# A nanobody against a helical face of an anti-sigma factor antagonist

The nanobody covers a mostly helical surface of its target, an anti-sigma factor antagonist from Actinokineospora. Small and nonpolar side chains make up much of this patch, alongside serines, a threonine, a few arginines and a loop phenylalanine.

Target sequence: MNNEPVTATVERGEGRVVVRVSGEVDMATAPVLAEALDRAFTGGDPARVVVDLTGVSFFASSGLALLAQTSARARDTDTDVVVVVAPGGPTERAITVTSMDRSIRVVHDLAGATSDSA

Starting nanobody: QVQLVESGGGLVQAGDSLRLSCAASGLTSSILVMGWFRQAPGREREFVASIFGDIILAYGTDSVKGRFAISRDNAKNTMYLQMNSLKPEDTAVYYCAAIRFGYPVGSYDYWGQGTQVTVSS

Predicted starting complex, target first:
């Protein structure tokens, strides 16, 4: 298990926001991701929020809680949310086992998330 | 250990409504997600709906969406499935299931005994 701190960056452009996350998402680090997601939704009313989780090496239930809340927020604000995951990684497994991929769009690379909907 | 007990099944006519309940007991703090599944004779078990706390995660098929509503009373650790406009095709054993809290997020490890719903035309 890597001992790197979690990082979450918010990049804005062309009616979309990309939140890029790396590291381990657990109860201690989830507030960093939560704050980044809040900034993504409250700045500029983006048409799309892309959550890039390909850099996530560990994804606990607190991360799943944030995705569930993000999905609900996206519906309430009519915002298109796309989640990018590493194929077969911990994030994709959590989304699949809970069937959350039926309610939130999941892709495997950032290019597909930013090019197809603009 | 968690125990899940379904109730509310029965024999009804097409067009009727039923409300299923799933009561969770034991180490209920270990429950992350609850869901409903169903299995008709000769068919594979089918996902119906799931919920995380009070946030609905998904419905299984378009045919149940709009007719069925999942909900949860977190204080009572009880999940519900309101089934309206029932059709003979909804005849199945309905199972309550739960995903336990853990690292990484696992699969449905807790299952109830099932409750029979039979819809006659």
């Amino acid at each position: 298990m890597n001992n790197e701190p979690v990082t979450a960056t918010v990049e804005r452009g062309e009616g979309r926001v990309v939140v890029r996350v790396s590291g381990e998402v657990d109860m201690a680090t989830a507030p960093v991701l939560a704050e980044a997601l809040d900034r993504a939704f409250t700045g500029g009313d983006p048409a799309r929020v892309v959550v890039d989780l390909t850099g996530v090496s560990f994804f606990a239930s607190s991360g799943l809680a944030l995705l569930a809340q993000t999905s609900a927020r996206a519906r309430d604000t009519d915002t298109d949310v796309v989640v990018v995951v590493a194929p077969g990684g911990p994030t994709e497994r959590a989304i699949t086992v809970t069937s959350m991929d039926r309610s939130i769009r999941v892709v495997h690379d950032l290019a597909g998330a930013t090019s197809d909907s603009a | 250990q968690v125990q899940l007990v379904e109730s509310g099944g029965g024999l009804v006519q097409a067009g009727d409504s039923l409300r299923l309940s799933c009561a969770a007991s034991g180490l209920t703090s270990s429950i992350l997600v609850m869901g409903w599944f169903r299995q008709a004779p000769g068919r594979e078990r089918e996902f119906v709906a799931s919920i995380f706390g009070d946030i609905i995660l998904a419905y299984g098929t378009d045919s149940v969406k709009g007719r069925f509503a999942i909900s949860r009373d977190n204080a009572k650790n009880t999940m519900y499935l309101q089934m309206n406009s029932l059709k003979p095709e909804d005849t199945a054993v309905y199972y309550c299931a739960a995903i336990r809290f853990g690292y990484p997020v696992g699969s449905y490890d807790y299952w109830g005994q099932g409750t029979q719903v039979t819809v006659s035309s």

Numbering runs sequentially along each chain and follows no antibody scheme. All structures here are computer models, and every effect on binding is predicted from them rather than measured.

At the start, the binder's CDR2 lies across target Leu64, Ala65, Ala68, Gln69 and Thr98 to Met100. CDR3 meets target Phe58, Ala60, Ala94, Val97 and Thr98, while CDR1 reaches target Ser61 and the framework reaches target Ser99 and Arg102. Each trial mutates the running best, initially this design.

## CDR2 and its neighbours

Trial 1. Binding with Val33Met/Ala58Leu is predicted to worsen. In the starting design, binder Val33 in CDR1 grazes target Thr98, and binder Ala58 in CDR2 rests against target Ser99. The variant cannot be placed reliably, so its contacts are unknown. Both side chains grow, and there may be too little room for one or both.

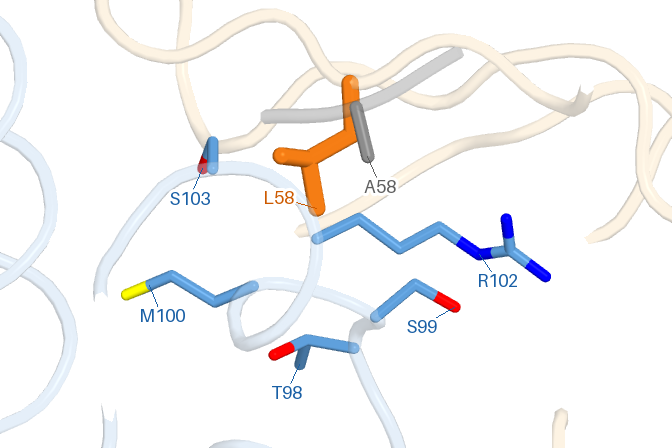
Ala58Leu overlaid on the earlier pose near target Thr98, Ser99 and Met100, with the old side chain gray, the new one orange and target residues blue. Each close-up shows one of several predicted models, with close polar atoms joined by dashes; a bond that most other predictions lack is treated as absent in the text.

Trial 2. The modelled grip of the Leu57Trp/Ile99Asn variant loosens sharply. Binder Leu57 in CDR2 normally lies against target Thr98 and Met100, with a backbone hydrogen bond to target Ser103, while binder Ile99 in CDR3 covers target Val97 and Thr98. No dependable pose emerges for the variant. A bulky indole could crowd the first site, and a polar amide could suit the second poorly.

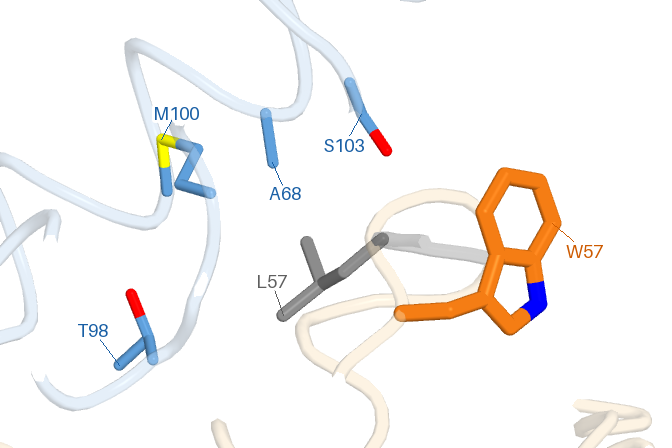
Leu57Trp beside target Ala68, Thr98, Met100 and Ser103.

Trial 3. As far as predicted binding goes, Phe52Lys/Gly106Phe is strongly detrimental. Binder Phe52 in CDR2 sits on target Leu64 and Ala65, and binder Gly106 in CDR3 just reaches target Val97. Lysine would bring a charge onto a nonpolar patch, and phenylalanine adds a ring where there was no side chain. Either might explain why the variant finds no clear position.

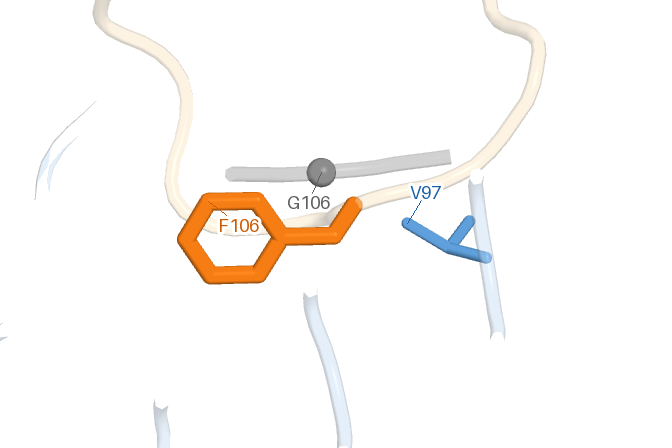
Gly106Phe overlaid on the earlier pose beside target Val97.

Trial 4. The Phe52Trp/Tyr108Trp substitutions greatly reduce computed affinity. They enlarge the binder's ring over target Leu64 and Ala65, as well as a CDR3 ring that skims target Val97. The resulting complex is too uncertain to inspect, but keeping both positions aromatic appears not to be enough. The starting design remains the running best.

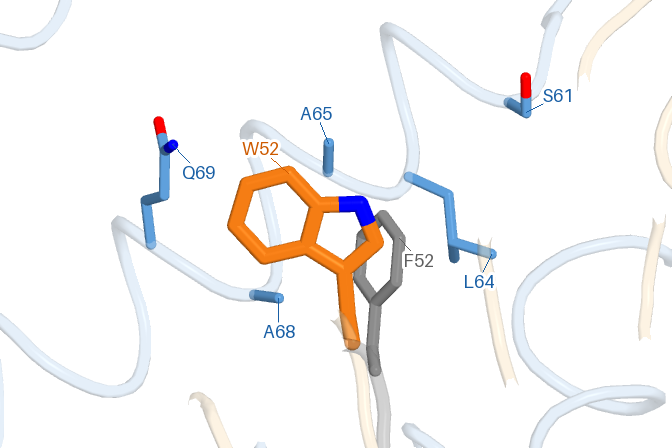
Phe52Trp among target Ser61, Leu64, Ala65, Ala68 and Gln69.

## Around target Arg93, Val97 and Ser99

Trial 5. Binding with Phe101Asn/Gly106Asp is predicted to improve. In CDR3, binder Phe101 only brushes target Ser61, and the asparagine replacing it has no steady partner. Binder Asp106 meets target Arg93, where the glycine had only slight contact with target Val97. A carboxylate near an arginine plausibly helps, although the two mutations are not tested separately.

Elsewhere, binder Phe52 gains target Ser62, binder Tyr108 settles onto target Val97, and binder Pro104 takes over from Tyr103 against target Phe58. Binder Phe47 and Ile55 ease off target Arg102 and Ala68, respectively. Both mutations are carried forward in the new running best.

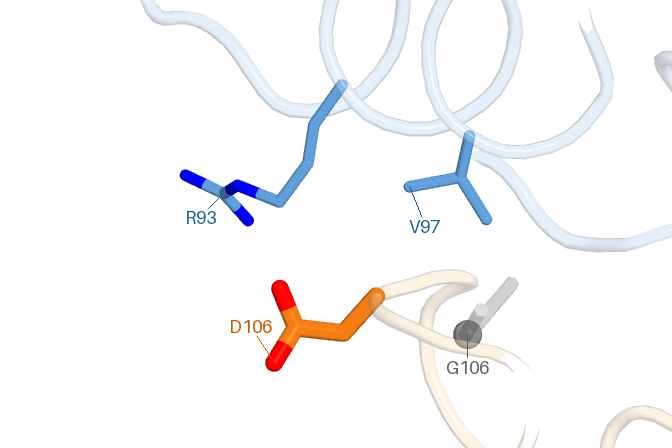
Gly106Asp with target Arg93 and Val97.

Trial 6. The predicted grip of the Ala58Gly/Pro104Trp variant loosens. Without its methyl group, binder position 58 scarcely reaches target Ser99. Binder Trp104 gives up the proline's contact with target Phe58 for a glancing one with target Arg93. Binder Leu32 and Ile55 gain target Ser61 and Ala68, but binder Phe52 and Val105 lose target Ser62 and Val97. Poorer fit at either mutated site may account for the decline.

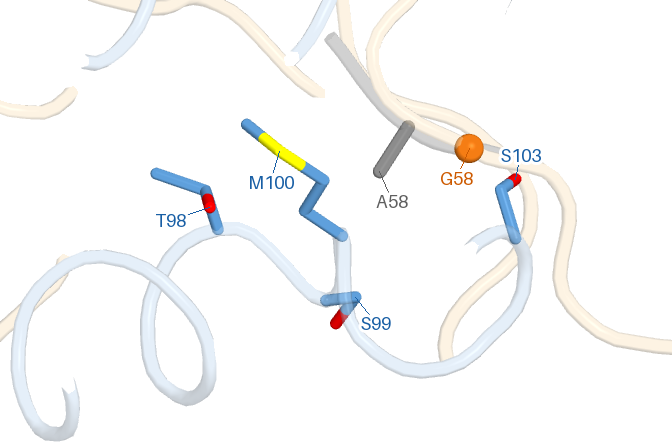
Ala58Gly near target Thr98, Ser99, Met100 and Ser103.

Trial 7. For modelled binding, Ile99Arg/Asp106Pro is severely detrimental. In the running best, binder Ile99 lightly touches target Val97 and Thr98, and binder Asp106 lies against target Arg93. The variant has no trustworthy pose. It adds a positive charge and removes a negative one near an arginine-bearing helix, and proline may also distort CDR3.

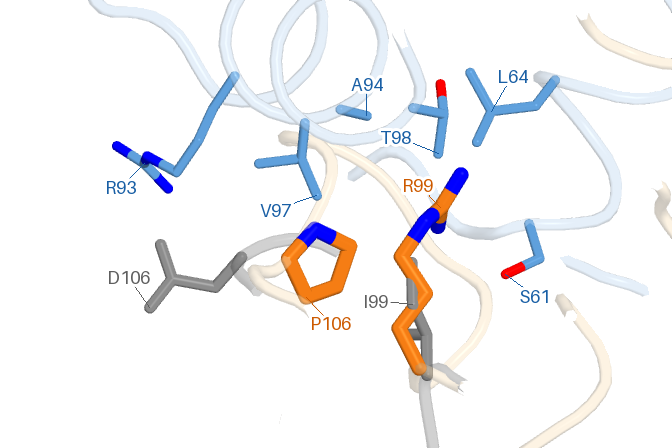
Ile99Arg/Asp106Pro overlaid on the earlier pose near target Arg93, Ala94, Val97 and Thr98.

Trial 8. The Leu57Tyr/Tyr108Leu substitutions sharply reduce expected affinity. Binder Leu57 fits among target Leu64, Thr98 and Met100, and binder Tyr108 covers target Val97. With both replaced, no convincing arrangement appears. As in trial 2, an aromatic at binder position 57 accompanies a large loss, which suggests limited space there, though each case includes another mutation.

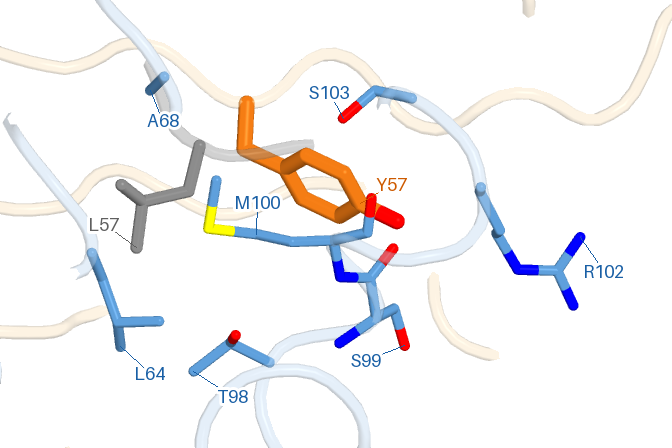
Leu57Tyr overlaid on the earlier pose among target Leu64, Ala68, Thr98, Met100 and Ser103.

Trial 9. Computed binding with Asp106Met/Tyr108Leu worsens greatly. The binder loses both its carboxylate beside target Arg93 and its ring on target Val97, and its placement becomes uncertain. Hydrophobic replacements alone seem unable to serve this edge of the patch, but the cost cannot be divided between them.

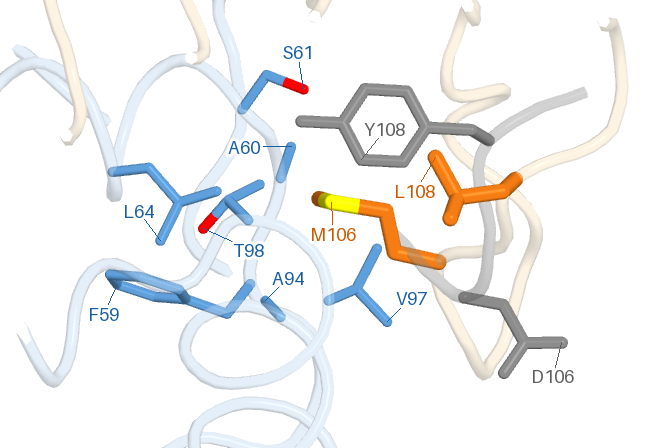
Asp106Met/Tyr108Leu with target residues including Leu64, Ala94, Val97 and Thr98.

## CDR3 between target Phe58 and Thr98

Trial 10. The modelled grip of the Ile56Val/Val105Gln variant neither tightens nor loosens. Binder position 56 in CDR2 grazes target Ala68 with either side chain. Binder Val105 nestles among target Ala60, Ser61, Leu64, Ala94 and Val97, whereas glutamine only skims target Arg93 and Val97. Binder Tyr108 also slips off target Val97, binder Phe47 regains target Arg102, and binder Tyr103 replaces Pro104 on target Phe58. The contacts do not explain why so much lost packing costs so little. Neither mutation is kept.

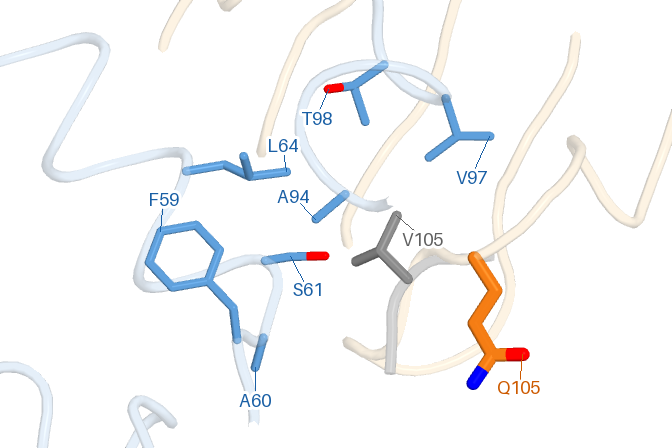
Val105Gln among target Ala60, Ser61, Leu64, Ala94 and Val97.

Trial 11. As far as predicted binding goes, Tyr103Ser/Tyr108Phe is neutral. Binder Tyr103 has only marginal contact with target Phe58, and serine is similarly peripheral to target Phe58 and Ala60. Binder Phe108 stays on target Val97. The ring at 103 and the hydroxyl at 108 therefore look dispensable in this setting. The running best is unchanged.

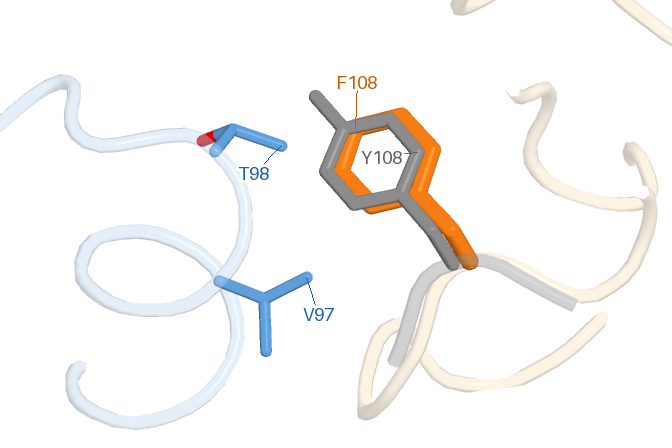
Tyr108Phe beside target Val97 and Thr98.

Trial 12. The Ile99Ser/Ser107Met substitutions greatly reduce predicted affinity. Binder Ile99 and Ser107 both lie at the fringe of target Val97, with the isoleucine also near target Thr98. Such light contacts do not explain why the variant lacks a reliable pose. Every replacement of Ile99 tried accompanies a large loss, so it may help to support the shape of CDR3.

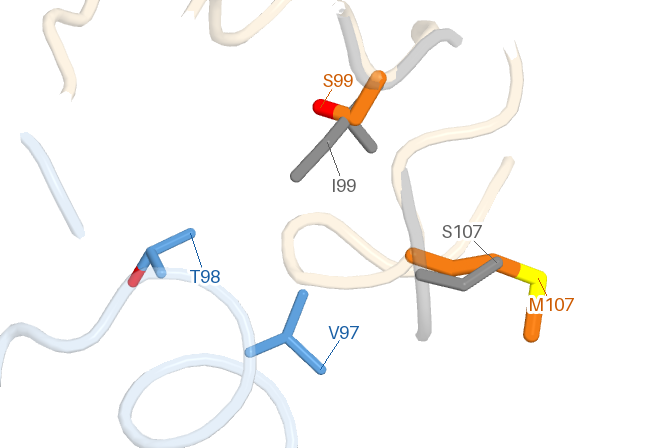
Ile99Ser/Ser107Met overlaid on the earlier pose beside target Val97 and Thr98.

## CDR2 along the target helix from Ser61 to Gln69

Trial 13. Binding with Phe52Ile/Pro104Val is predicted to hold. Binder Phe52 spans target Ser61, Ser62 and Ala65, of which isoleucine retains only Ala65. Binder Val104 keeps the proline's contact with target Phe58. Meanwhile, binder Leu32 gains target Ser61, and binder Ile55 and Leu57 close onto target Ala68, perhaps compensating for the smaller side chain at 52. The pair is not carried forward.

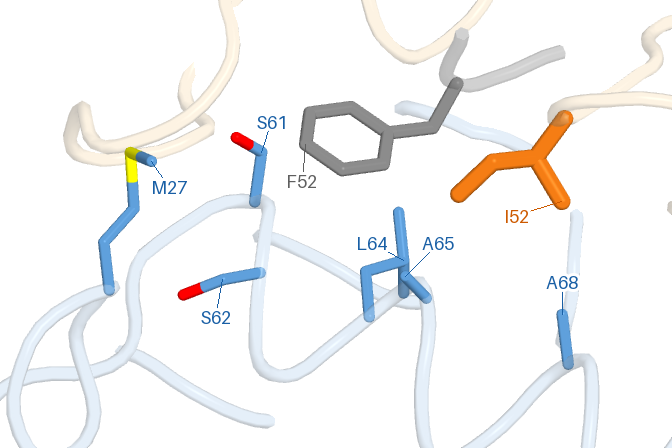
Phe52Ile near target Ser61, Ser62, Leu64, Ala65 and Ala68.

Trial 14. The computed grip of the Ile55Ala/Ile56Pro variant loosens. Binder Ile55 leans on target Gln69 and binder Ile56 brushes target Ala68, but neither replacement maintains contact. Alanine is probably too short to reach the helix, and proline may alter the CDR2 backbone.

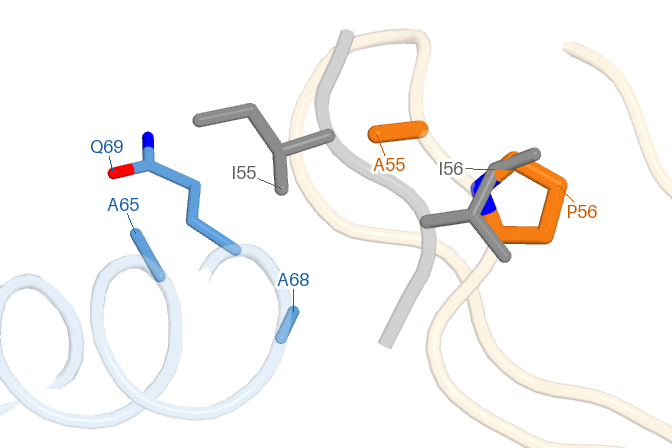
Ile55Ala/Ile56Pro opposite target Ala65, Ala68 and Gln69.

Trial 15. For expected binding, Phe52Tyr/Tyr108Leu is detrimental. Binder Tyr52 retains target Ser61, Ser62 and Ala65, and binder Leu108 still meets target Val97. Binder Phe47 even gains target Thr98, and binder Val105 forms backbone hydrogen bonds with target Phe59 and Ala94. These contacts leave the loss unexplained, although all three variants containing Tyr108Leu fall below the running best.

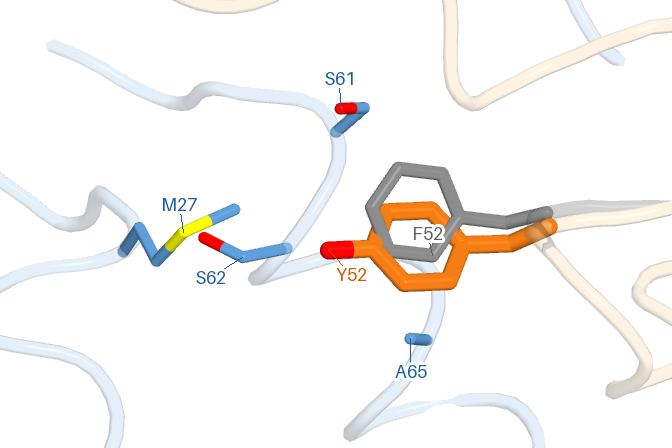
Phe52Tyr with target Met27, Ser61, Ser62 and Ala65.

## The CDR3 tip and target Phe58

Trial 16. The Tyr103Ser/Val105Ile substitutions enhance predicted affinity. Binder Ser103 sits against target Phe58, which the tyrosine only grazed. Binder Ile105 keeps the valine's contacts with target Ala60, Leu64 and Ala94, but not those with Ser61 and Val97. Binder Leu32 gains target Ser61 and Leu64, and binder Phe47 regains target Arg102. Binder Phe52 leaves target Ser61 and Ser62, and binder Pro104 leaves target Phe58.

Tyr103Ser is also part of the neutral pair in trial 11, which hints that isoleucine's extra carbon suits this nonpolar hollow. The two mutations could also act together to reseat the loop. Both join the running best.

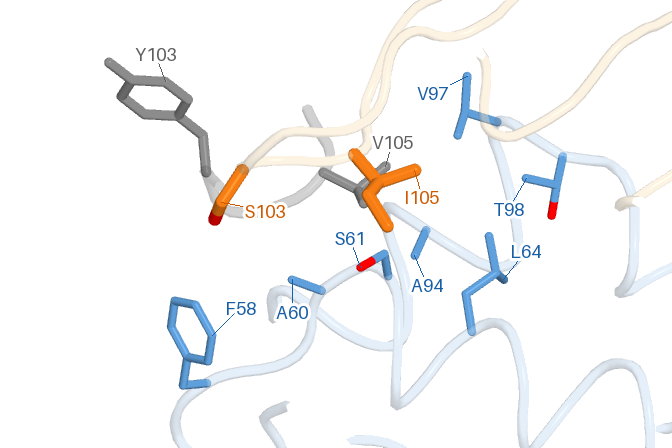
Tyr103Ser/Val105Ile with target residues including Phe58, Ala60, Leu64 and Ala94.

Trial 17. Modelled binding with Pro104Trp/Tyr108Phe worsens greatly. Binder Pro104 now just reaches target Arg93, whereas tryptophan lies against target Phe58 and Pro90. Binder Phe108 remains on target Val97. Binder Phe52 and Ile105 gain target Ser61, and Ile105 also gains target Val97. However, binder Leu32 and Phe52 both lose target Leu64, and binder Ile55 loses target Ala68.

Tyr108Phe appears tolerated in trial 11, while Pro104Trp also accompanies a loss in trial 6. The indole is therefore the likelier cause, perhaps making its own contacts at the expense of those along the helix. Neither mutation is kept.

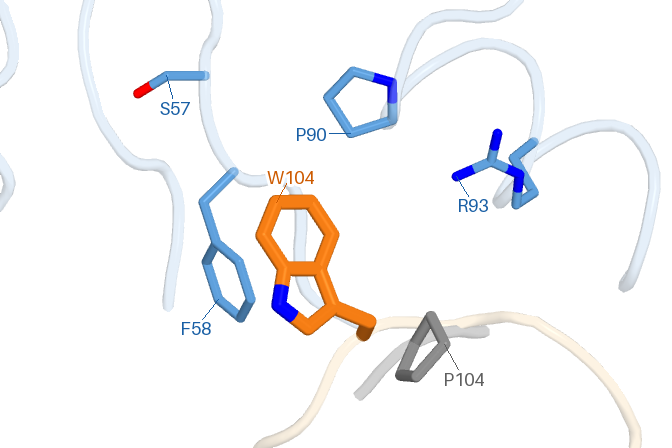
Pro104Trp beside target Ser57, Phe58, Pro90 and Arg93.

## The whole interface

The best design overall comes from trial 16 and carries Phe101Asn/Tyr103Ser/Val105Ile/Gly106Asp, all in CDR3. Its predicted binding is far better than that of the start, and its interface is modelled with moderate confidence.

Final nanobody: QVQLVESGGGLVQAGDSLRLSCAASGLTSSILVMGWFRQAPGREREFVASIFGDIILAYGTDSVKGRFAISRDNAKNTMYLQMNSLKPEDTAVYYCAAIRNGSPIDSYDYWGQGTQVTVSS

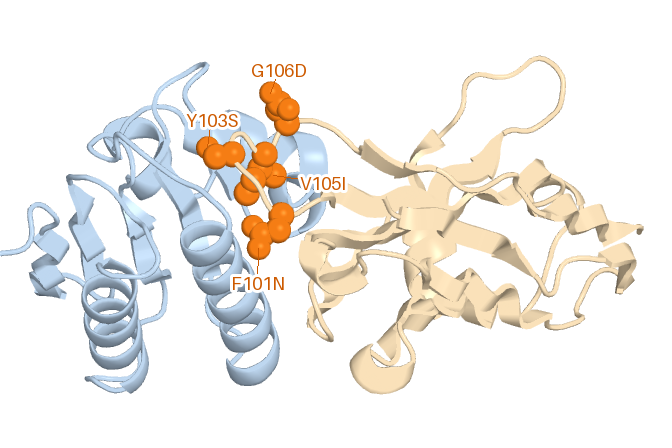
The final complex, with the target pale blue, the binder pale orange and the side chains that differ from the start as orange spheres.

The predictions favor a binder that covers the target's helices with closely fitting nonpolar side chains. Binder Leu32, Phe52 and Ile105 surround target Leu64. Binder Ile55 and Leu57 share target Ala68, binder Val33 and Leu57 meet target Thr98, and binder Ile99 and Tyr108 cover target Val97. Binder Phe47 and the small Ala58 rest on target Ser99. Hydrogen bonds run from binder Ser50 to the backbone of target Thr98, from the backbones of binder Leu57 and Gly60 to target Ser103 and Arg102, and, in the final model, from binder Asn101 to target Ser61.

In CDR3, the favored combination is isoleucine at 99 and 105, small polar residues at 101 and 103, a compact residue at 104 and a tyrosine-sized ring at 108. Aspartate at 106 belongs to this set, although its contact with target Arg93 is not among the main ones in the final model. In CDR2, the predictions favor leucine at 57, isoleucine at 55, and phenylalanine or possibly isoleucine at 52.

Because the mutations come in pairs, advice on any single position is an inference. With that caution, the predictions favor avoiding aromatics at binder position 57, polar or charged residues at 99, lysine or rings larger than phenylalanine's at 52, tryptophan at 104, and leucine or tryptophan at 108. They also favor leaving the alanine at 58 neither larger nor smaller.